Student: The target is a transcriptional regulator from Hyphomicrobiales, possibly just one domain: MSELDDMRDALRRAIRKAGGPSVIGLAAGISQQAVGQWEICPPLRVLIVERCSGVSRYELRPDLYPLEGAPGAAGHEMQAPNGAAA

The starting binder is a nanobody, numbered sequentially along its chain: QVQLQQSGGGLVQAGGSLRLSCAASGRTASDYDMGWFRQAPGKEREFVGGITAKSGLTTYADSVRGRFTISRDDAKATVYLQMNSLKPEDTAVYYCATDRGGGGGSGPLGEIIWGQGTQVTVSS

Modelled complex:
């Protein structure tokens, strides 16, 4: 499964776990139709979507929020979030 | 392609303040998500904070929450990062960023457009 497919799957899970695209839209200040157009989590909305859904930033956008550790610990090229990431 | 022009930065003592600016050419700032990442020497790039298109909702990394504030001037297509209570750990190259395709589903599939970067150095 490609990294892109993993990110698509993570977004679908996040929408489901949040309770639908309207929940994320309310939190993000956009319509549910706008959320419904997303293929992967927009790069600057990752923390909003994580907050709504419990799906981690490391799953939503591993290209922007890599896990720190040994190469096998995080699943692909990894840059740790600094301790500041929510 | 939109270009991001950053300004501000420099050297400041711990406890001091700086304001960074990021102007987007050819775009209305409120139509796109805008934000900031930073990269310290020998460390990975990390998200600092962002402001959402239209609604202007701000989010921040925990390490900067309460110290940094993002604001937007829609008329100037410019986003600001006000950095207060700076610490040596805030030393980094700061990059302004925007989503190439906005929040739409047919957009750039997570592509970010980066500014040129500006150095912030916080001395102890």
């Amino acid at each position: 499964m490609s990294e892109l497919d993993d990110m698509r799957d993570a977004l679908r899970r996040a929408i489901r776990k949040a309770g639908g695209p309207s929940v994320i839209g309310l939190a993000a200040g956009i319509s549910q139709q706008a959320v419904g157009q997303w293929e992967i989590c927009p790069p600057l909305r990752v923390l909003i979507v994580e907050r709504c859904s419990g799906v981690s930033r490391y799953e939503l956008r591993p290209d922007l929020y890599p896990l720190e550790g040994a190469p096998g610990a995080a699943g692909h090229e990894m840059q740790a979030p600094n301790g500041a990431a929510a | 392609q939109v270009q991001l022009q950053q300004s501000g930065g420099g050297l400041v003592q711990a406890g001091g303040s700086l304001r960074l600016s990021c102007a987007a050419s050819g775009r209305t700032a409120s139509d796109y998500d805008m934000g900031w990442f930073r990269q310290a020497p020998g460390k990975e790039r990390e998200f600092v904070g962002g402001i959402t298109a239209k609604s202007g909702l701000t989010t921040y990394a925990d390490s900067v929450r309460g110290r940094f504030t993002i604001s937007r001037d829609d008329a100037k297509a410019t986003v600001y990062l006000q950095m207060n209570s700076l610490k040596p750990e805030d030393t980094a190259v700061y990059y302004c960023a925007t989503d190439r395709g906005g929040g739409g589903g047919s957009g750039p599939l997570g592509e970010i457009i980066w500014g040129q970067g500006t150095q912030v150095t916080v001395s102890s």

Where do they meet?

Tutor: Every structure and binding outcome here is predicted, and none is measured. The binder's Asp33 forms a salt bridge with target Arg45, while its framework residues Phe37 and Phe47 cover target Leu44, Leu47 and Tyr65. CDR2 lies against target Ala28, Arg45 and Ile48, and CDR3 reaches target Pro43 and Arg61. Each mutant is built on the best binder so far, the reference.

Student: In CDR3, Ile112 rests on target Pro43. Is I112L an improvement?

Tutor: Yes, a predicted improvement, and it becomes the reference. The pose shifts, and leucine touches both Pro43 and Leu44 on the target. Branching farther from the backbone probably suits this nonpolar patch.

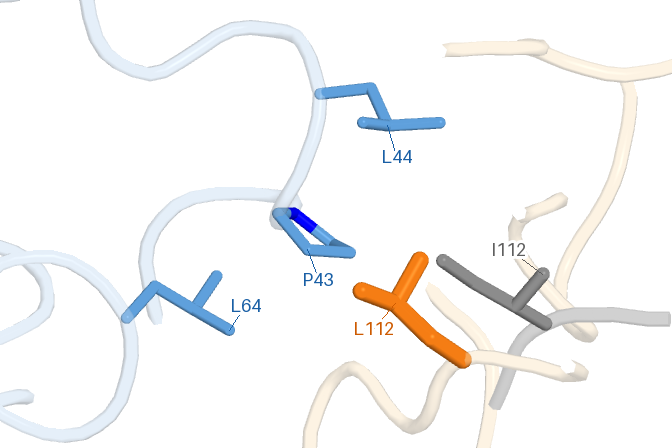
I112L beside target Pro43, Leu44 and Leu64, with the old side chain gray, the new one orange and target residues blue. Here and below, any dashes link polar atoms that lie close in one sampled model; the description keeps to bonds found in a majority of the models.

Student: Next come S55I in CDR2 and G107S in CDR3. Ser55 now only grazes target Ala28 and Gly29, and Gly107 has no lasting contact. Is this a better binder?

Tutor: Yes, it is predicted to be better, and both substitutions carry forward. Ile55 settles against target Gly29, Ser107 stays free, and the binder's Ser106 gains target Pro42. Covering the exposed glycine plausibly helps, though the credit cannot be divided.

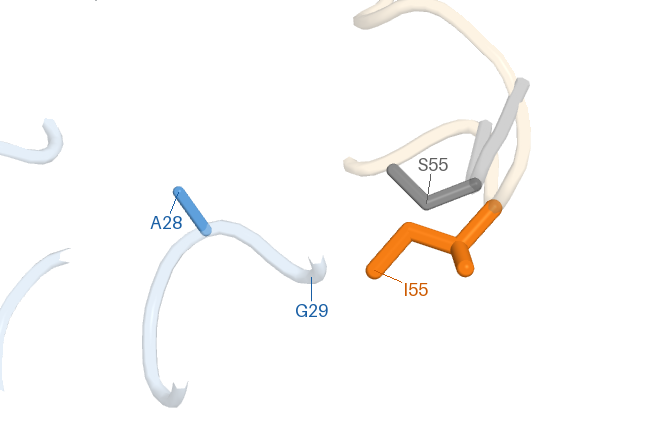
S55I beside target Ala28 and Gly29.

Student: G103R with G110S, both in CDR3: good idea or bad? Gly103 has no stable partner, while Gly110's backbone hydrogen-bonds to target Arg61.

Tutor: Bad idea; predicted binding drops. The pose moves, Arg103 merely brushes target Gln37 and Trp38, and Ser110 loses the bond. That loss may be the cost, but either substitution could contribute.

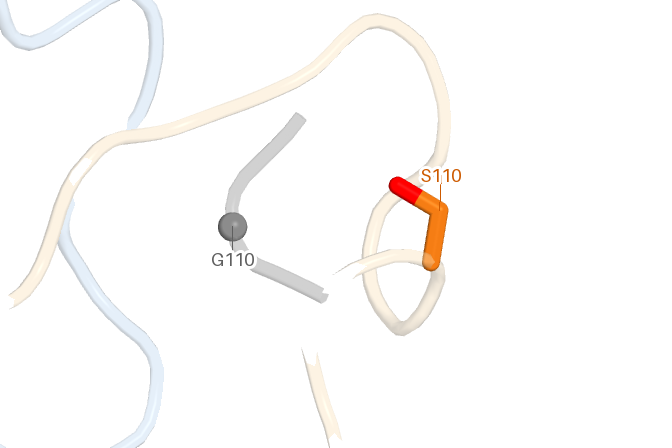
G110S, with no target residue close enough to draw.

Student: Thr52 in CDR2 lies against target Arg45. How does T52D affect the bound state?

Tutor: It is strongly destabilised in the model. Aspartate finds no lasting partner despite the nearby arginine, and the shifted CDR3 loses contacts with target Pro42 and Pro43. This spot probably wants nonpolar packing more than charge.

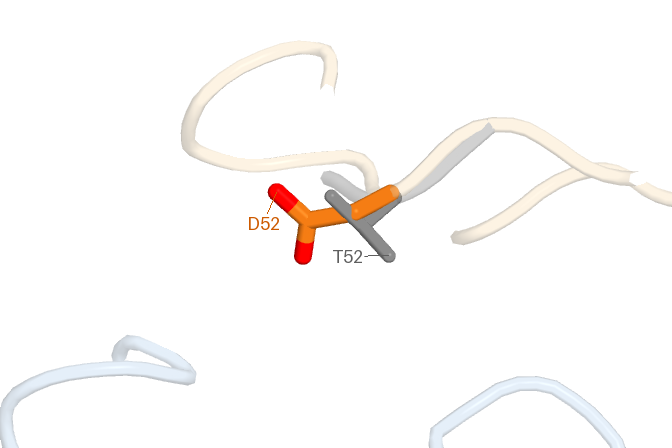
T52D, with no target residue close enough to draw.

Student: Does G110S alone, replacing the glycine bonded to target Arg61, hold on more tightly?

Tutor: Seemingly not; its predicted grip loosens. The bond disappears again as the pose shifts, so this substitution is harmful by itself. Glycine may permit a backbone shape or close approach that serine cannot.

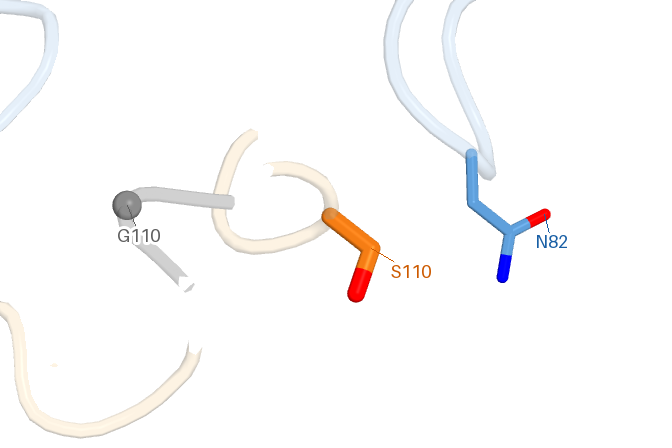
G110S with target Asn82.

Student: Leu57 in CDR2 touches target Ala28 and Ile48. Is L57F an improvement?

Tutor: No, it's a large predicted step backward. Phenylalanine keeps Ile48 but loses Ala28, and a new backbone bond from the binder's Pro108 to target Ile40 does not compensate. The flat ring may fit this space poorly.

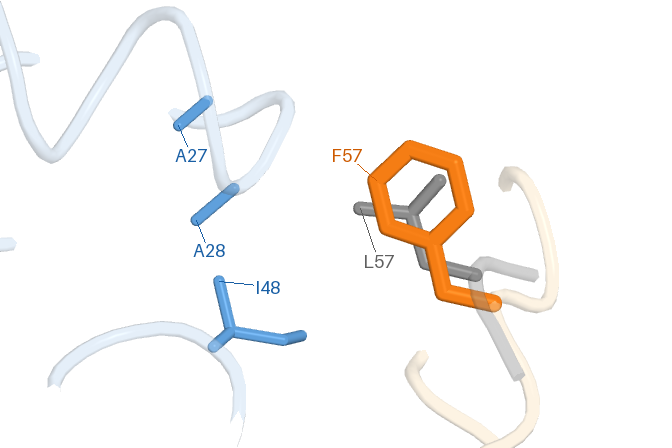
L57F beside target Ala27, Ala28 and Ile48.

Student: Take that same leucine, and the glycine bonded to target Arg61. Does L57R with G110S make a better binder?

Tutor: No, a far poorer one by prediction. Arg57 contacts target Ala27 and Ala28, hydrogen-bonding to Ala27's backbone, but abandons Ile48, and Ser110 again loses its bond. G110S alone costs less, suggesting arginine adds to the damage.

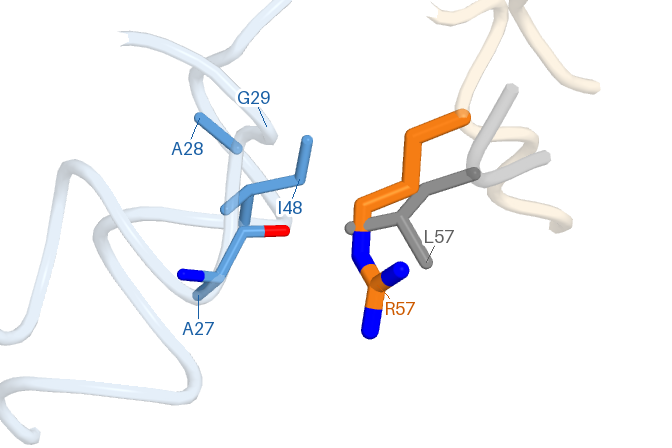
L57R beside target Ala27, Ala28, Gly29 and Ile48.

Student: T52I and K54G in CDR2, with R100G and G103R in CDR3: good idea or bad? Of the old residues, only Thr52 has a steady contact, with target Arg45.

Tutor: Good idea; predicted affinity rises, and this becomes the reference. Ile52 spans target Ala28, Arg45 and Ile48, and Arg103's backbone bonds to target Arg45. Neither new glycine makes steady contact. The binder's Ile55 picks up Ala28 as Leu57 releases it. Fuller nonpolar packing is a plausible reason, but no substitution is isolated.

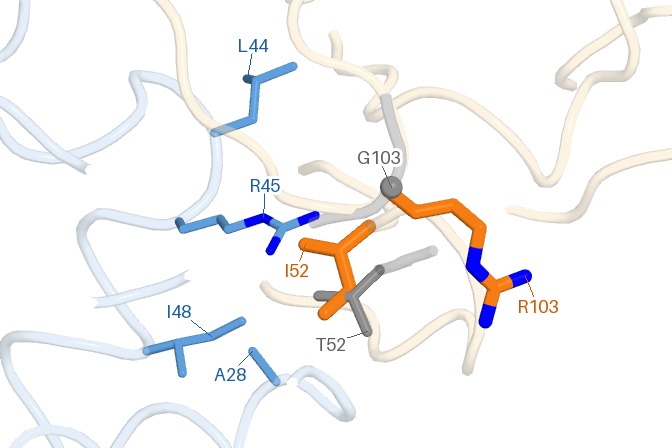
T52I and G103R with target Ala28, Leu44, Arg45 and Ile48.

Student: How do D33E, I55S, T59Y and G105D affect the bound state? In CDR1, Asp33 touches target Leu44 and pairs with Arg45. Ile55 covers target Ala28 and Gly29, CDR2's Thr59 meets target Leu47 and Ile48, and CDR3's Gly105 skims target Trp38, Pro42 and Arg45.

Tutor: It is predicted to be greatly destabilised, and no reliable pose emerges. Longer glutamate might misplace the salt bridge, or tyrosine might crowd the helix, but there are no contacts to judge by.

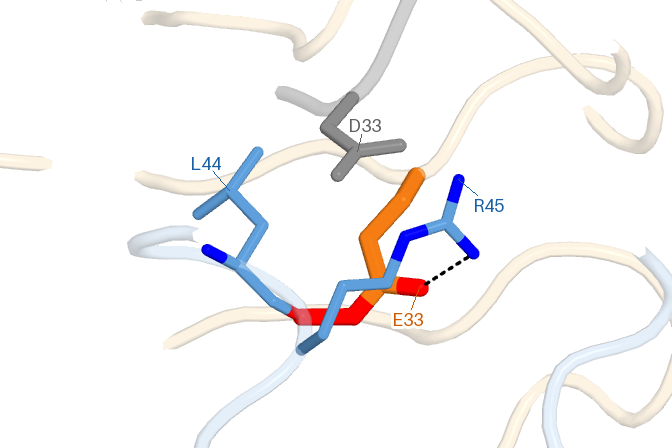
D33E with target Leu44 and Arg45.

Student: Does a mutant with I52T, I55S, L57A and R103G hold on more tightly? The three CDR2 residues together cover target Ala28, Gly29, Arg45 and Ile48, and Arg103 has its backbone bond to Arg45.

Tutor: Seemingly not; the modelled grip loosens greatly. All four smaller residues make only glancing contact, and the binder's Gly104 loses a backbone bond to target Trp38 as the pose moves. Stripping out so much nonpolar surface probably leaves the interface underfilled.

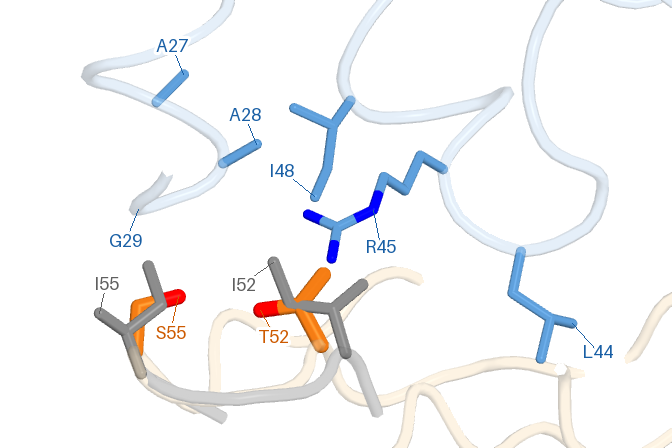
I52T and I55S with target Ala28, Gly29, Arg45 and Ile48.

Student: Is I55S with R103Y, L109R and L112I an improvement? Ile55 covers target Ala28 and Gly29, and Arg103 bonds to target Arg45. Leu109 grazes target Ile40 and Arg61, while Leu112 sits on target Pro43 and Leu44.

Tutor: No, it's a big step backward in the prediction. In a shifted pose, Ser55 and Arg109 hardly reach the target, Tyr103 moves to target Ala34, and Ile112 trades Leu44 for Leu64. Undoing earlier packing at 55 and 112 may explain part of it.

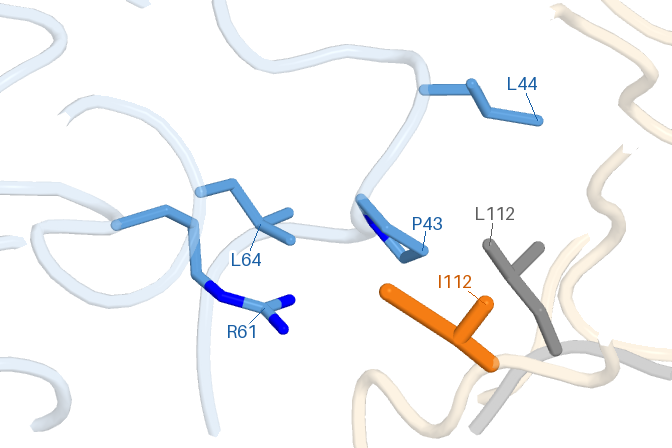
L112I beside target Pro43, Leu44, Arg61 and Leu64.

Student: Ile52 spans target Ala28, Arg45 and Ile48, and Gly104's backbone bonds to target Trp38. Does I52Y with G104V make a better binder?

Tutor: No, it is predicted to be much poorer, without a dependable pose. Tyrosine could overfill its space, or valine could constrain the loop; these remain guesses.

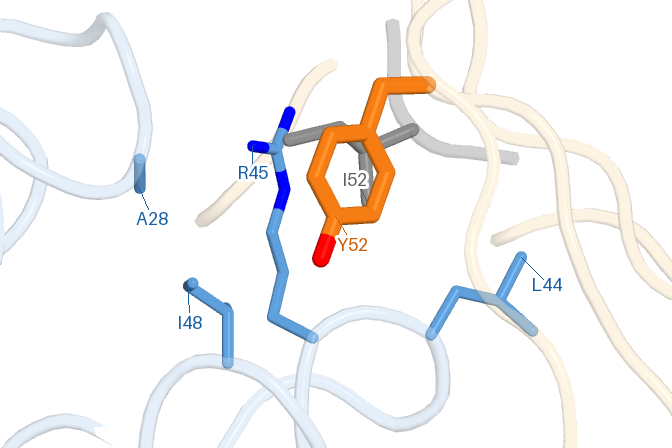
I52Y with target Ala28, Leu44, Arg45 and Ile48.

Student: I52L with G102A: good idea or bad? That is the same isoleucine, plus a CDR3 glycine that brushes target Arg45.

Tutor: Bad idea; computed binding drops. Leu52 keeps target Arg45 and Ile48 but misses Ala28, and Ala102 has no steady partner. The binder also loses Ile55's packing and Arg103's bond. Isoleucine's shape may matter here, although alanine could share the blame.

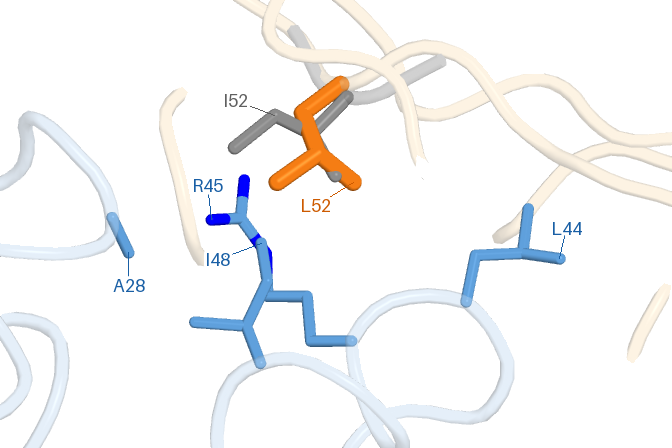
I52L with target Ala28, Leu44, Arg45 and Ile48.

Student: What do I55T, T59P, G105R and S106T do to the bound state? Ile55 covers target Ala28 and Gly29, and Thr59 meets target Leu47 and Ile48. Gly105 and Ser106 only skim the area around target Trp38.

Tutor: The model has it markedly destabilised. Thr55 makes only faint contact, Pro59 loses Ile48, and Arg105 finds no partner. Thr106 gains target Pro42, but thinner CDR2 packing probably outweighs that.

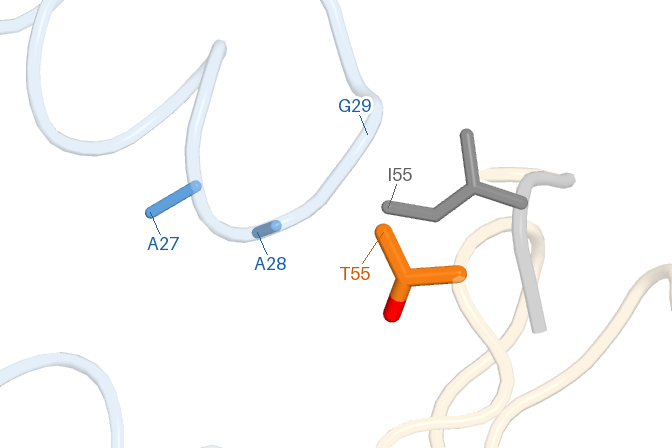
I55T beside target Ala27, Ala28 and Gly29.

Student: Leu57 and Thr59 both touch target Ile48, and Thr59 also meets Leu47. Does L57W with T59F hold on more tightly?

Tutor: Seemingly not; the predicted grip is far looser, and no convincing pose forms. Two large rings may be too much against this helix, consistent with L57F.

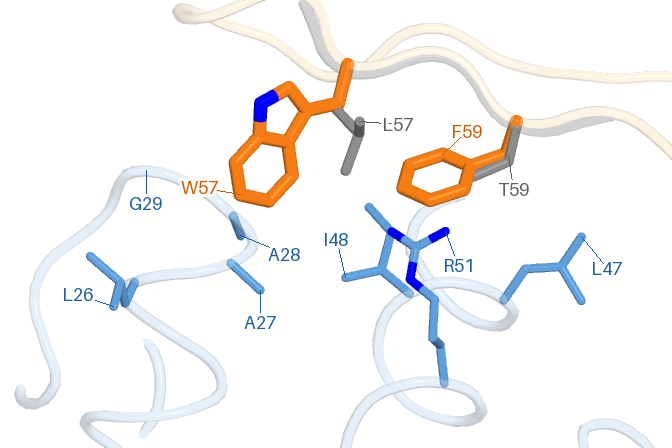
L57W and T59F laid onto the reference pose, near target Ala28, Leu47, Ile48 and Arg51.

Student: Arg103 bonds to target Arg45 through its backbone. Is R103K an improvement?

Tutor: No, it's predicted to be on par, so the reference stays. Lysine has no steady contact, while the pose shifts and the binder's Ser106 regains target Pro42. The bond appears dispensable, or perhaps that contact offsets its loss.

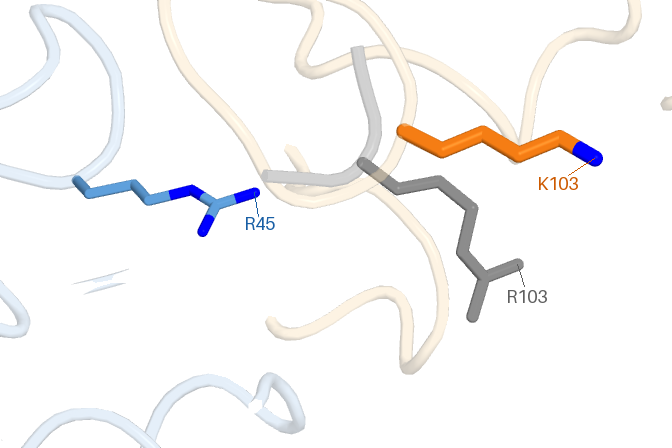
R103K with target Arg45.

Student: Gly110 still bonds to target Arg61. Does G110L make a better binder?

Tutor: No, a much poorer one in the prediction. Leucine scarcely reaches Arg61, and the displaced binder loses Asp99's contact with target Pro43 and Arg103's bond. As with serine, a side chain here seems to disturb how CDR3 sits.

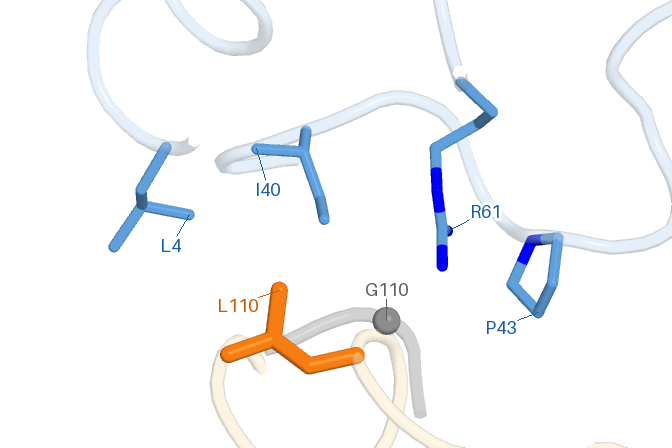
G110L with target Leu4, Ile40, Pro43 and Arg61.

Student: Which design is best overall?

Tutor: The one carrying T52I, K54G, S55I, R100G, G103R, G107S and I112L. It has a confident modelled interface and is predicted to bind far better than the start: QVQLQQSGGGLVQAGGSLRLSCAASGRTASDYDMGWFRQAPGKEREFVGGIIAGIGLTTYADSVRGRFTISRDDAKATVYLQMNSLKPEDTAVYYCATDGGGRGGSSPLGELIWGQGTQVTVSS

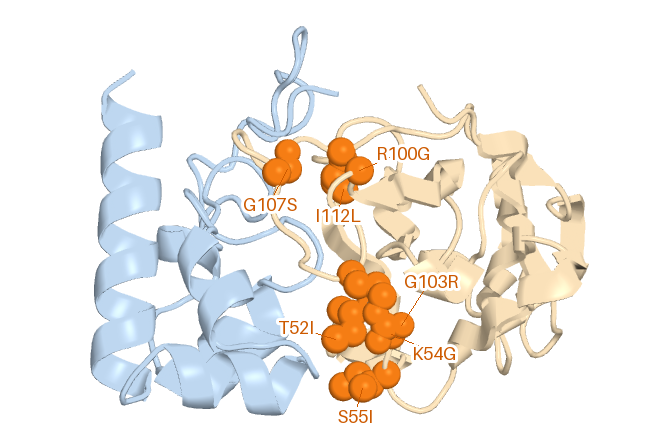
The final complex, with the target pale blue, the binder pale orange and side chains changed from the start as orange spheres.

Student: So what does this target want from a binder?

Tutor: The predictions favor medium-sized nonpolar side chains: Ile52, Ile55 and Leu57 over target Ala28, Gly29 and Ile48, and Leu112 on target Pro43 and Leu44. Compact Thr59 and framework Phe37 and Phe47 extend that surface, while Asp33 pairs with target Arg45, though none of these is varied alone. Glycine is favored at 110 for its backbone bond to target Arg61, and Gly104 makes a similar bond to target Trp38. Position 103 accepts arginine or lysine. The predictions argue against aspartate at 52, aromatic rings at 57, shrinking the CDR2 contact residues together, and adding a side chain at 110.